Student: The target is a Sel1 repeat family protein from Massilia: MDLMYDPEYDALEDVIVPMKPEDALAFLLPLAESGNAAAQCLLADSYDLADVGPRDPVQSIHWYRKAAAQGFMRAEYFLGSMLASGIGAERDVAEASYSIRIVAGKGDSAAQYSLADLLLDGDDDSVPGMTEAIDWLTLSAAQGNAAAIERLATLRKQRSSSAL

The starting minibinder is: MDEVEREIEEKFKRKKEEVKELGEELRKAGVSDEETEKIVNRMEKEYKRQRRKALRQRFYIGPEELLR

Modelled complex:
């Protein structure tokens, strides 16, 4: 299942890619303001990529939040990724985890890996956090995610050393 | 600036120049302005999509499929 695929997003992107930034903004903004989630997500992407004007990650976060509130999974994922990295807003691991968990729970292997990574990046290695992270990595690895497979191998090596 | 992000932007800046040069070569070869613009516009659309994909891929780690 490809939760990042949306045919309306792709169609709108095809329209705006050849446009000058000011024309792309003029095209997308009314659609995004009217509540079109694909347009909101595309506008958010475009603000962070400087495709509708100078790069503006704060505006990017604003439009991702609107699309994510409508259940647009691409927006949920990138909102979480930007919050985890502190791009466009103060770093917020709790909010990032919430957004990424929604996408991971629907089966996206990249989100499952990213959620596990967030859980392992905490200050303590609590047993519940480690157990949950391994569960998400296992689901992601079962879908063939190479990063998840590699991370599981690394964790198994580290745990074998510690169990001695 | 992220060094990986900078490398991606420089790569596609170079591709932009290559497409402009191709348009000039097509006109010198006698291709009409209309046909040259169609070719250049198609190539620009393609590398701009590839740039957007490369930049977003930094946040999306998938095993078999690239971010669309």
């Amino acid at each position: 299942m490809d939760l990042m695929y949306d045919p309306e997003y792709d169609a709108l992107e095809d329209v705006i890619v050849p446009m000058k930034p000011e024309d792309a903004l003029a095209f997308l903004l009314p659609l995004a303001e009217s509540g079109n989630a694909a347009a909101q997500c595309l506008l958010a992407d475009s603000y962070d990529l400087a495709d509708v004007g100078p790069r503006d990650p704060v505006q990017s976060i604003h439009w991702y939040r609107k699309a994510a509130a409508q259940g647009f999974m691409r927006a949920e994922y990138f909102l979480g990724s930007m919050l985890a990295s502190g791009i466009g807003a103060e770093r917020d691991v709790a909010e990032a985890s919430y957004s990424i968990r929604i996408v991971a729970g629907k089966g996206d292997s990249a989100a499952q890996y990213s959620l596990a990574d967030l859980l392992l990046d905490g200050d303590d290695d609590s047993v519940p956090g480690m157990t949950e992270a391994i569960d998400w990595l296992t689901l992601s690895a079962a879908q063939g995610n190479a990063a998840a497979i590699e991370r599981l191998a690394t964790l198994r090596k580290q745990r074998s050393s510690s169990a001695l | 600036m992220d060094e990986v992000e900078r490398e991606i932007e420089e790569k596609f800046k170079r591709k932009k120049e290559e497409v402009k040069e191709l348009g000039e070569e097509l006109r010198k070869a006698g291709v009409s302005d209309e046909e040259t613009e169609k070719i250049v516009n198609r190539m620009e659309k393609e590398y701009k999509r590839q740039r957007r994909k490369a930049l977003r891929q930094r946040f999306y780690i998938g095993p078999e499929e690239l971010l669309r």

None of these binders has been made or assayed, so all structures and outcomes are predictions.

What happens when the binder takes Tyr60 to Gln and Arg68 to Asp?

Tutor: Predicted affinity decreases. In the starting design, our baseline, the loop residue Tyr60 rests against target Met4, Tyr77 and Ala110 and hydrogen-bonds to Asp108, while Arg68 forms a salt bridge with target Asp2. The mutant cannot be placed reliably, and either mutation could be responsible.

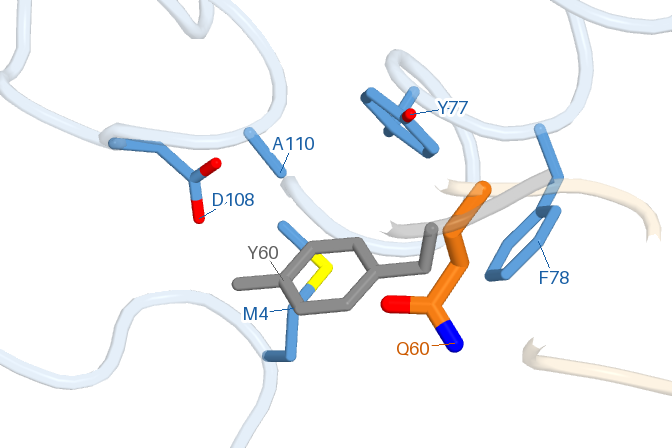
Tyr60 to Gln is overlaid on the earlier pose, with the old side chain gray, the new one orange, and target Met4, Tyr77, Asp108 and Ala110 blue. The close-ups each come from a single predicted structure, whose polar contacts are dashed; only those that persist from model to model count as bonds in the text.

Student: What about Arg51 to Phe with Phe59 to Met?

Tutor: The modelled interface deteriorates sharply. On the binder's second helix, Arg51 pairs with target Asp51 and hydrogen-bonds to the Leu49 backbone, while Phe59 lies against target Phe78, Ser81 and Ile87. Losing the charge may matter, but the new contacts are uncertain.

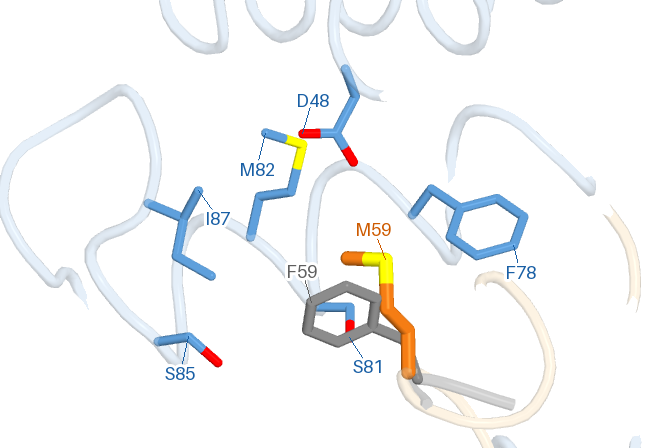
Phe59 to Met is shown with target Phe78, Ser81 and Ile87.

Student: And Arg56 to Glu with Ile61 to Val?

Tutor: Predicted affinity decreases greatly. Arg56, on the same helix, forms salt bridges with target Asp45 and Asp48, which would probably repel glutamate. Valine also shortens a loop side chain that touches target Tyr113. No dependable binding arrangement emerges.

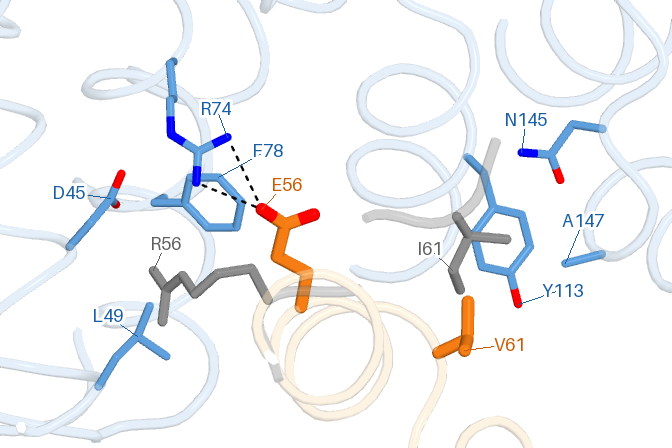
Arg56 to Glu and Ile61 to Val appear with target Asp45, Phe78 and Tyr113.

Student: How do Arg49 to Lys and Pro63 to Val fare?

Tutor: Predicted affinity is about unchanged, so the baseline stays. Helical Arg49 pairs with target Glu13 and Asp14; lysine keeps Asp14 and meets Val17. In the binder's loop, Val63 makes no lasting contact, and hydrogen bonds to target Asp108 and Asn145 disappear.

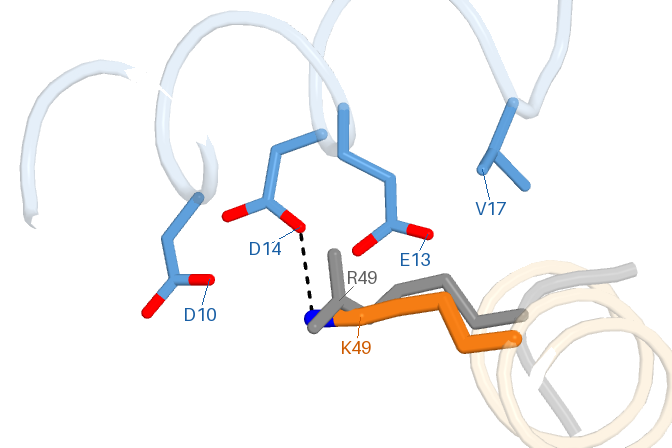
Arg49 to Lys is shown with target Glu13, Asp14 and Val17.

Student: What about Arg52 to Lys with Phe59 to Leu?

Tutor: The modelled interface deteriorates. Helical Arg52 links target Glu13, Asp51 and Ser46, a network that lysine's single amino group may struggle to span. However, the binder's Phe59 ring goes too, and the mutant's placement is unclear.

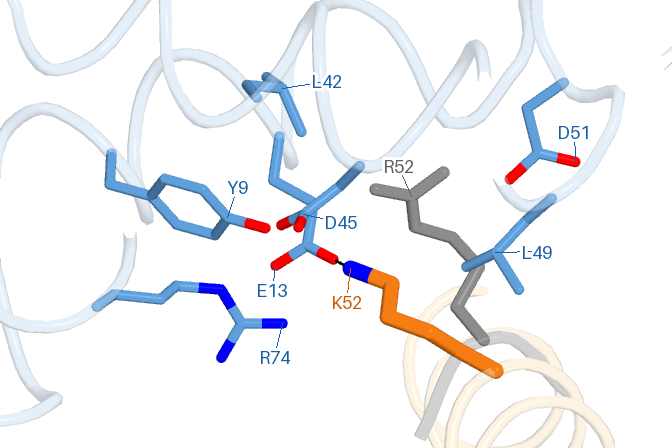
Arg52 to Lys appears with target Glu13, Leu49 and Asp51.

Student: What does Arg49 to Ala do?

Tutor: Predicted affinity decreases. There is no trustworthy pose, but alanine cannot form the salt bridges to target Glu13 and Asp14, suggesting that this acidic patch needs a positive partner.

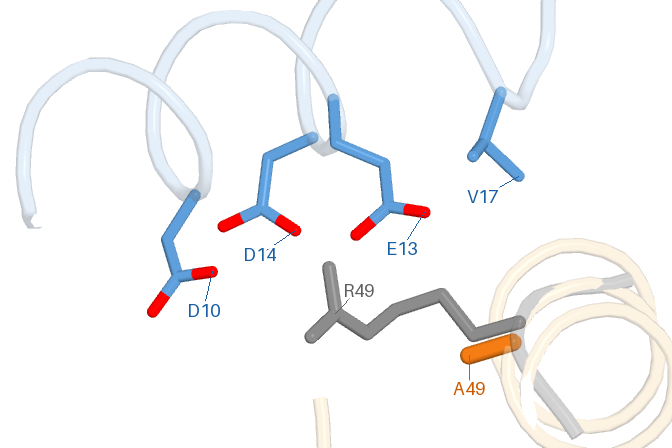
Arg49 to Ala is overlaid on the earlier pose beside target Glu13 and Asp14.

Student: And Arg49 to Lys alone?

Tutor: Predicted affinity increases, and this mutant becomes the baseline. Lysine gives up target Glu13, keeps the salt bridge to Asp14 and leans against Val17, perhaps suiting a spot that is both acidic and hydrophobic. Pro63 to Val apparently cancels that benefit in the earlier pair.

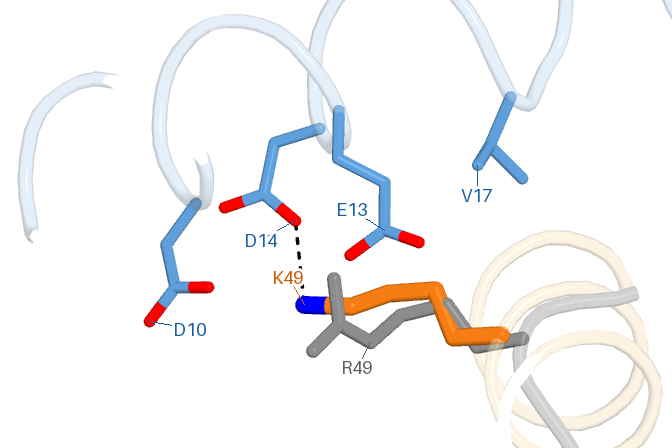
Arg49 to Lys is drawn with target Glu13, Asp14 and Val17.

Student: What follows from Lys45 to Met and Arg51 to Met?

Tutor: The modelled interface deteriorates badly. The helix loses one positive charge beside target Asp14 and another paired with target Asp51. Weaker attraction to this acidic surface is plausible, though no reliable pose confirms it.

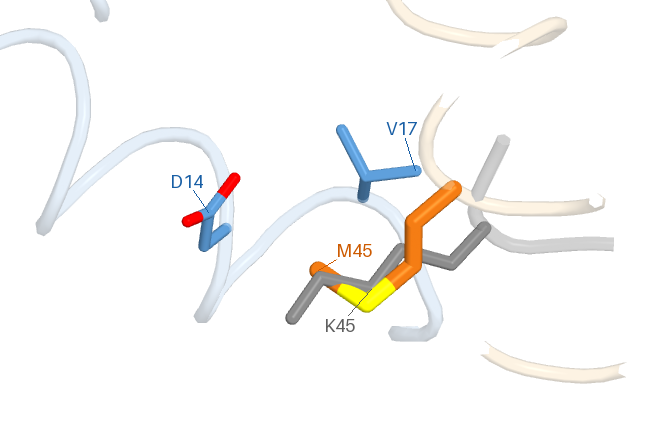
Lys45 to Met appears with target Asp14 and Val17.

Student: And Lys45 to Glu with Arg51 to Asn?

Tutor: Predicted affinity again decreases steeply. The geometry is unresolved, but glutamate would bring a negative charge near target Asp14, and neutral asparagine cannot replace the salt bridge to target Asp51. Their separate costs are unknown.

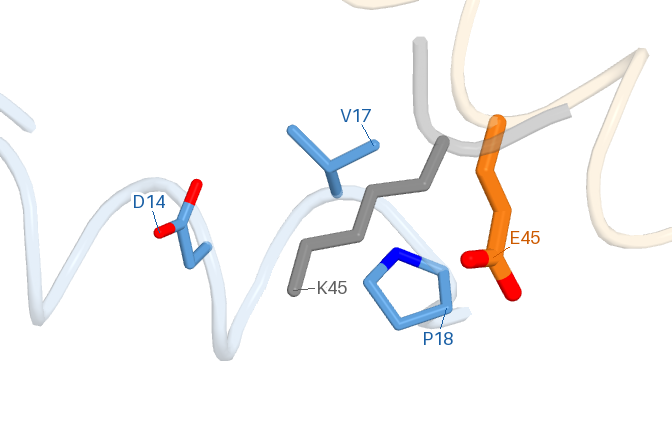
Lys45 to Glu is shown with target Asp14, Val17 and Pro18.

Student: What does Tyr60 to Met do?

Tutor: Predicted affinity holds roughly steady, and the baseline stays. Methionine keeps target Met4, Tyr77 and Ala110 and adds Phe78, but loses the hydrogen bond to Asp108. Binder Ile61 also releases target Tyr113 and Asn145. The gains and losses may balance.

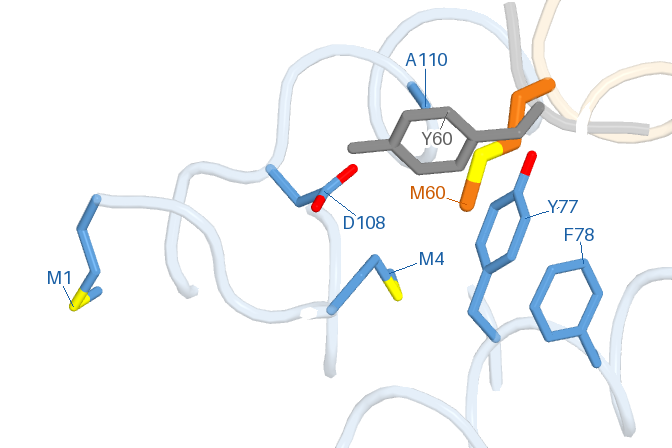
Tyr60 to Met appears with target Met4, Tyr77, Phe78 and Asp108.

Student: How about Arg56 to Lys with Phe59 to Gln?

Tutor: The modelled interface is about as good as before, and neither mutation is kept. Lys56 preserves the salt bridges to target Asp45 and Asp48. Gln59 still touches target Phe78 and hydrogen-bonds to Asp48. The binder shifts, gaining a salt bridge to target Asp10 but losing its hydrogen bond to target Leu49.

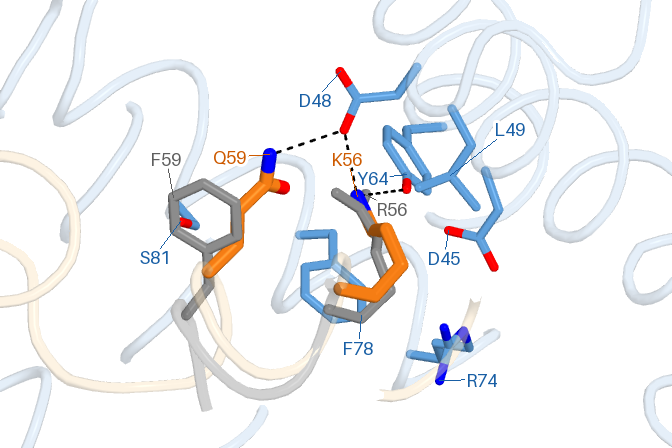
Arg56 to Lys and Phe59 to Gln are drawn with target Asp45, Asp48 and Phe78.

Student: And Arg52 to Tyr with Phe59 to Tyr?

Tutor: There is a large decrease in predicted affinity. Tyr52 cannot reproduce arginine's salt bridges to target Glu13 and Asp51, and Tyr59 adds a hydroxyl near a partly hydrophobic patch. Either might hurt, and the mutant finds no convincing placement.

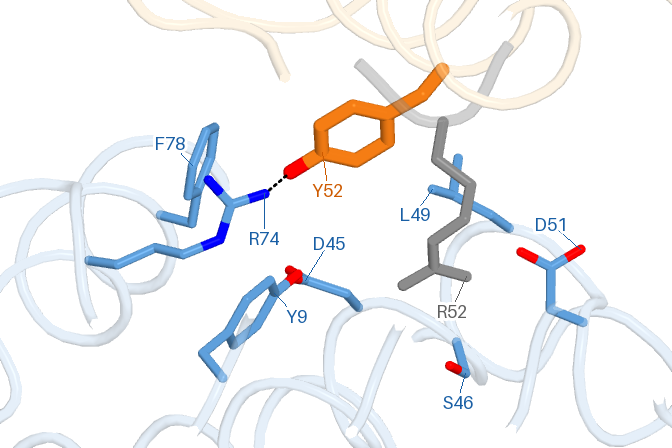
Arg52 to Tyr is shown with target Ser46, Leu49 and Asp51.

Student: What about Arg56 to Glu by itself?

Tutor: The modelled interface deteriorates severely, even with binder Ile61 intact. The new contacts are uncertain, but repulsion from target Asp45 and Asp48, arginine's former partners, is the likely cause.

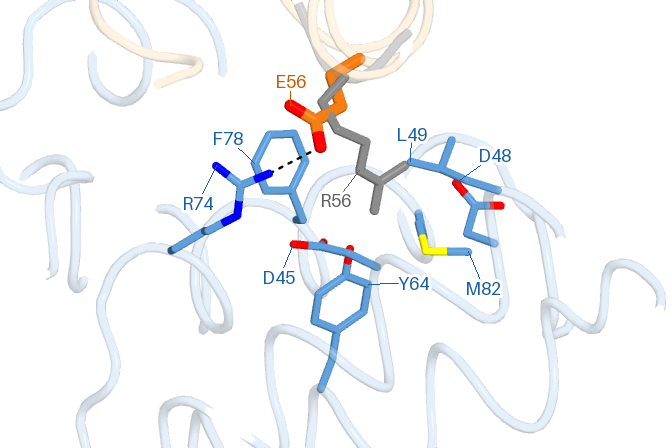
Arg56 to Glu appears with target Asp45, Asp48 and Arg74.

Student: And Lys16 to Leu with Arg56 to Met?

Tutor: The modelled interface improves, and both mutations join the baseline. Met56 nestles against target Asp45, Leu49 and Phe78 without placing a positive charge near target Arg74. Arginine's salt bridges go, but binder Arg58 picks up target Asp48. Leu16, on the first helix, makes no lasting target contact, though an indirect contribution remains possible.

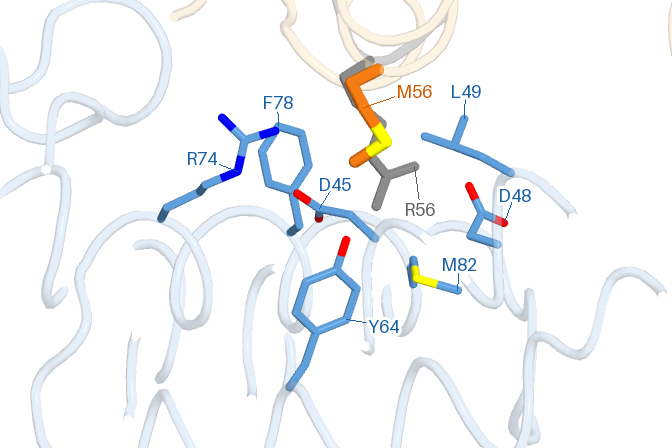
Arg56 to Met is drawn with target Asp45, Leu49, Arg74 and Phe78.

Student: What about Met56 to Gln with Gly62 to Asn?

Tutor: Predicted affinity decreases sharply. Gln56 adds hydrogen bonds to target Asp45, Tyr64 and Arg74, yet the binder shifts and loses those to target Tyr77 and Asp108. Burying a polar amide may be costly, or the loop may need glycine's flexibility; the contacts do not settle which.

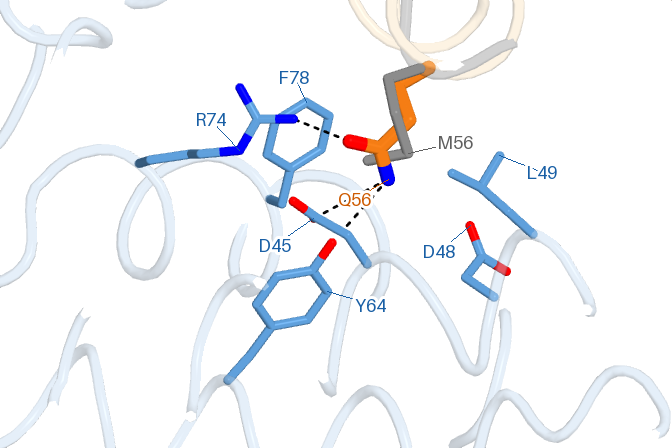
Met56 to Gln appears with target Asp45, Tyr64 and Arg74.

Student: How do Ile61 to Pro and Arg68 to Asp fare?

Tutor: Predicted affinity barely moves, so the baseline stands. Pro61 keeps target Tyr113 and makes a backbone hydrogen bond to Asn145. Asp68 loses arginine's contacts with target Asp2, Tyr5 and Arg74, suggesting that these are dispensable here or compensated.

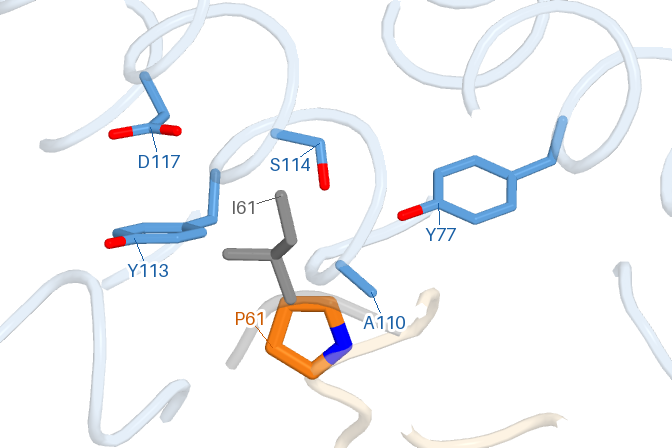
Ile61 to Pro is shown with target Tyr77, Tyr113 and Ser114.

Student: And Phe59 to Arg with Tyr60 to Met?

Tutor: Predicted affinity increases, and both are carried forward. Arg59 keeps target Phe78 and takes over the salt bridge to target Asp48 from binder Arg58, despite lying near target Arg55. Met60 rests on target Tyr77 and Phe78. The binder shifts, so its Ile61 leaves target Tyr113 for Ser81, Ile100 and Ser114. Tyr60 to Met alone is neutral on an earlier baseline, which points to Arg59 or the combination.

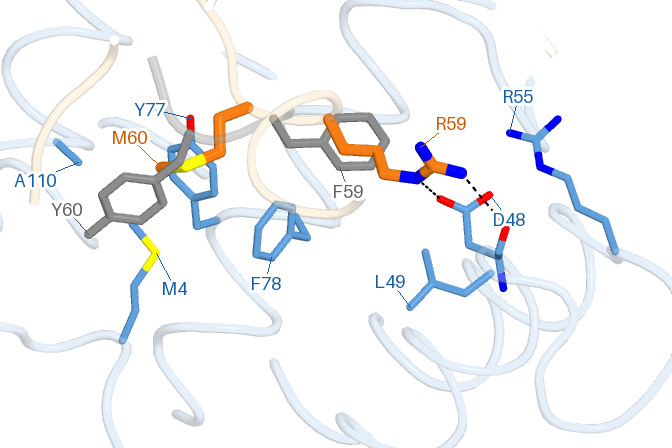
Phe59 to Arg and Tyr60 to Met appear with target Asp48, Arg55, Tyr77 and Phe78.

Student: Which design is best overall?

Tutor: That mutant, whose modelled interface is greatly improved over the start. It carries Lys16 to Leu, Arg49 to Lys, Arg56 to Met, Phe59 to Arg and Tyr60 to Met.

Its sequence is: MDEVEREIEEKFKRKLEEVKELGEELRKAGVSDEETEKIVNRMEKEYKKQRRKALMQRRMIGPEELLR

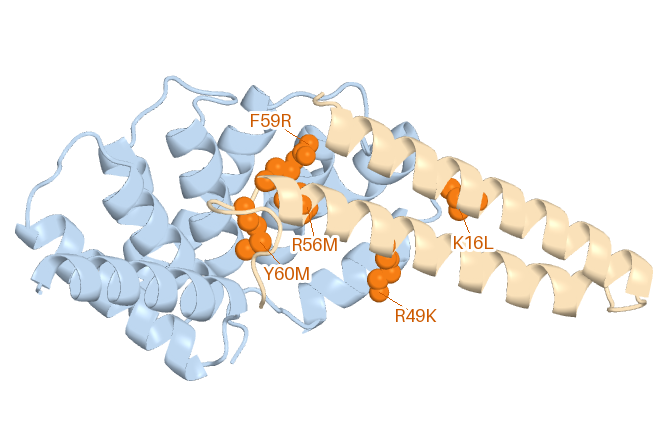
The final complex shows the target in pale blue and the binder in pale orange, with side chains that differ from the start as orange spheres.

Student: What does this target want from a binder?

Tutor: The predictions favor a positive helical face against the target's acidic Asp10, Glu13, Asp14 and Asp51. The binder supplies it through Lys45, Lys49, Arg51 and Arg52. The evidence is cleanest at position 49, where lysine beats arginine and alanine falls short; the others change only in pairs.

Further along, they favor hydrophobic side chains: Met56 against target Leu49 and Phe78, Met60 against target Tyr77 and Phe78, and Ile61 against target Ile100 and Leu118. Binder Arg59 appears to suit the boundary, offering a long stem to target Phe78 and a charge to target Asp48.

They argue against glutamate at binder position 56, stripping positive charge from positions 45, 49, 51 and 52, and combining Gln56 with Asn62, where extra hydrogen bonds still leave a much poorer modelled interface.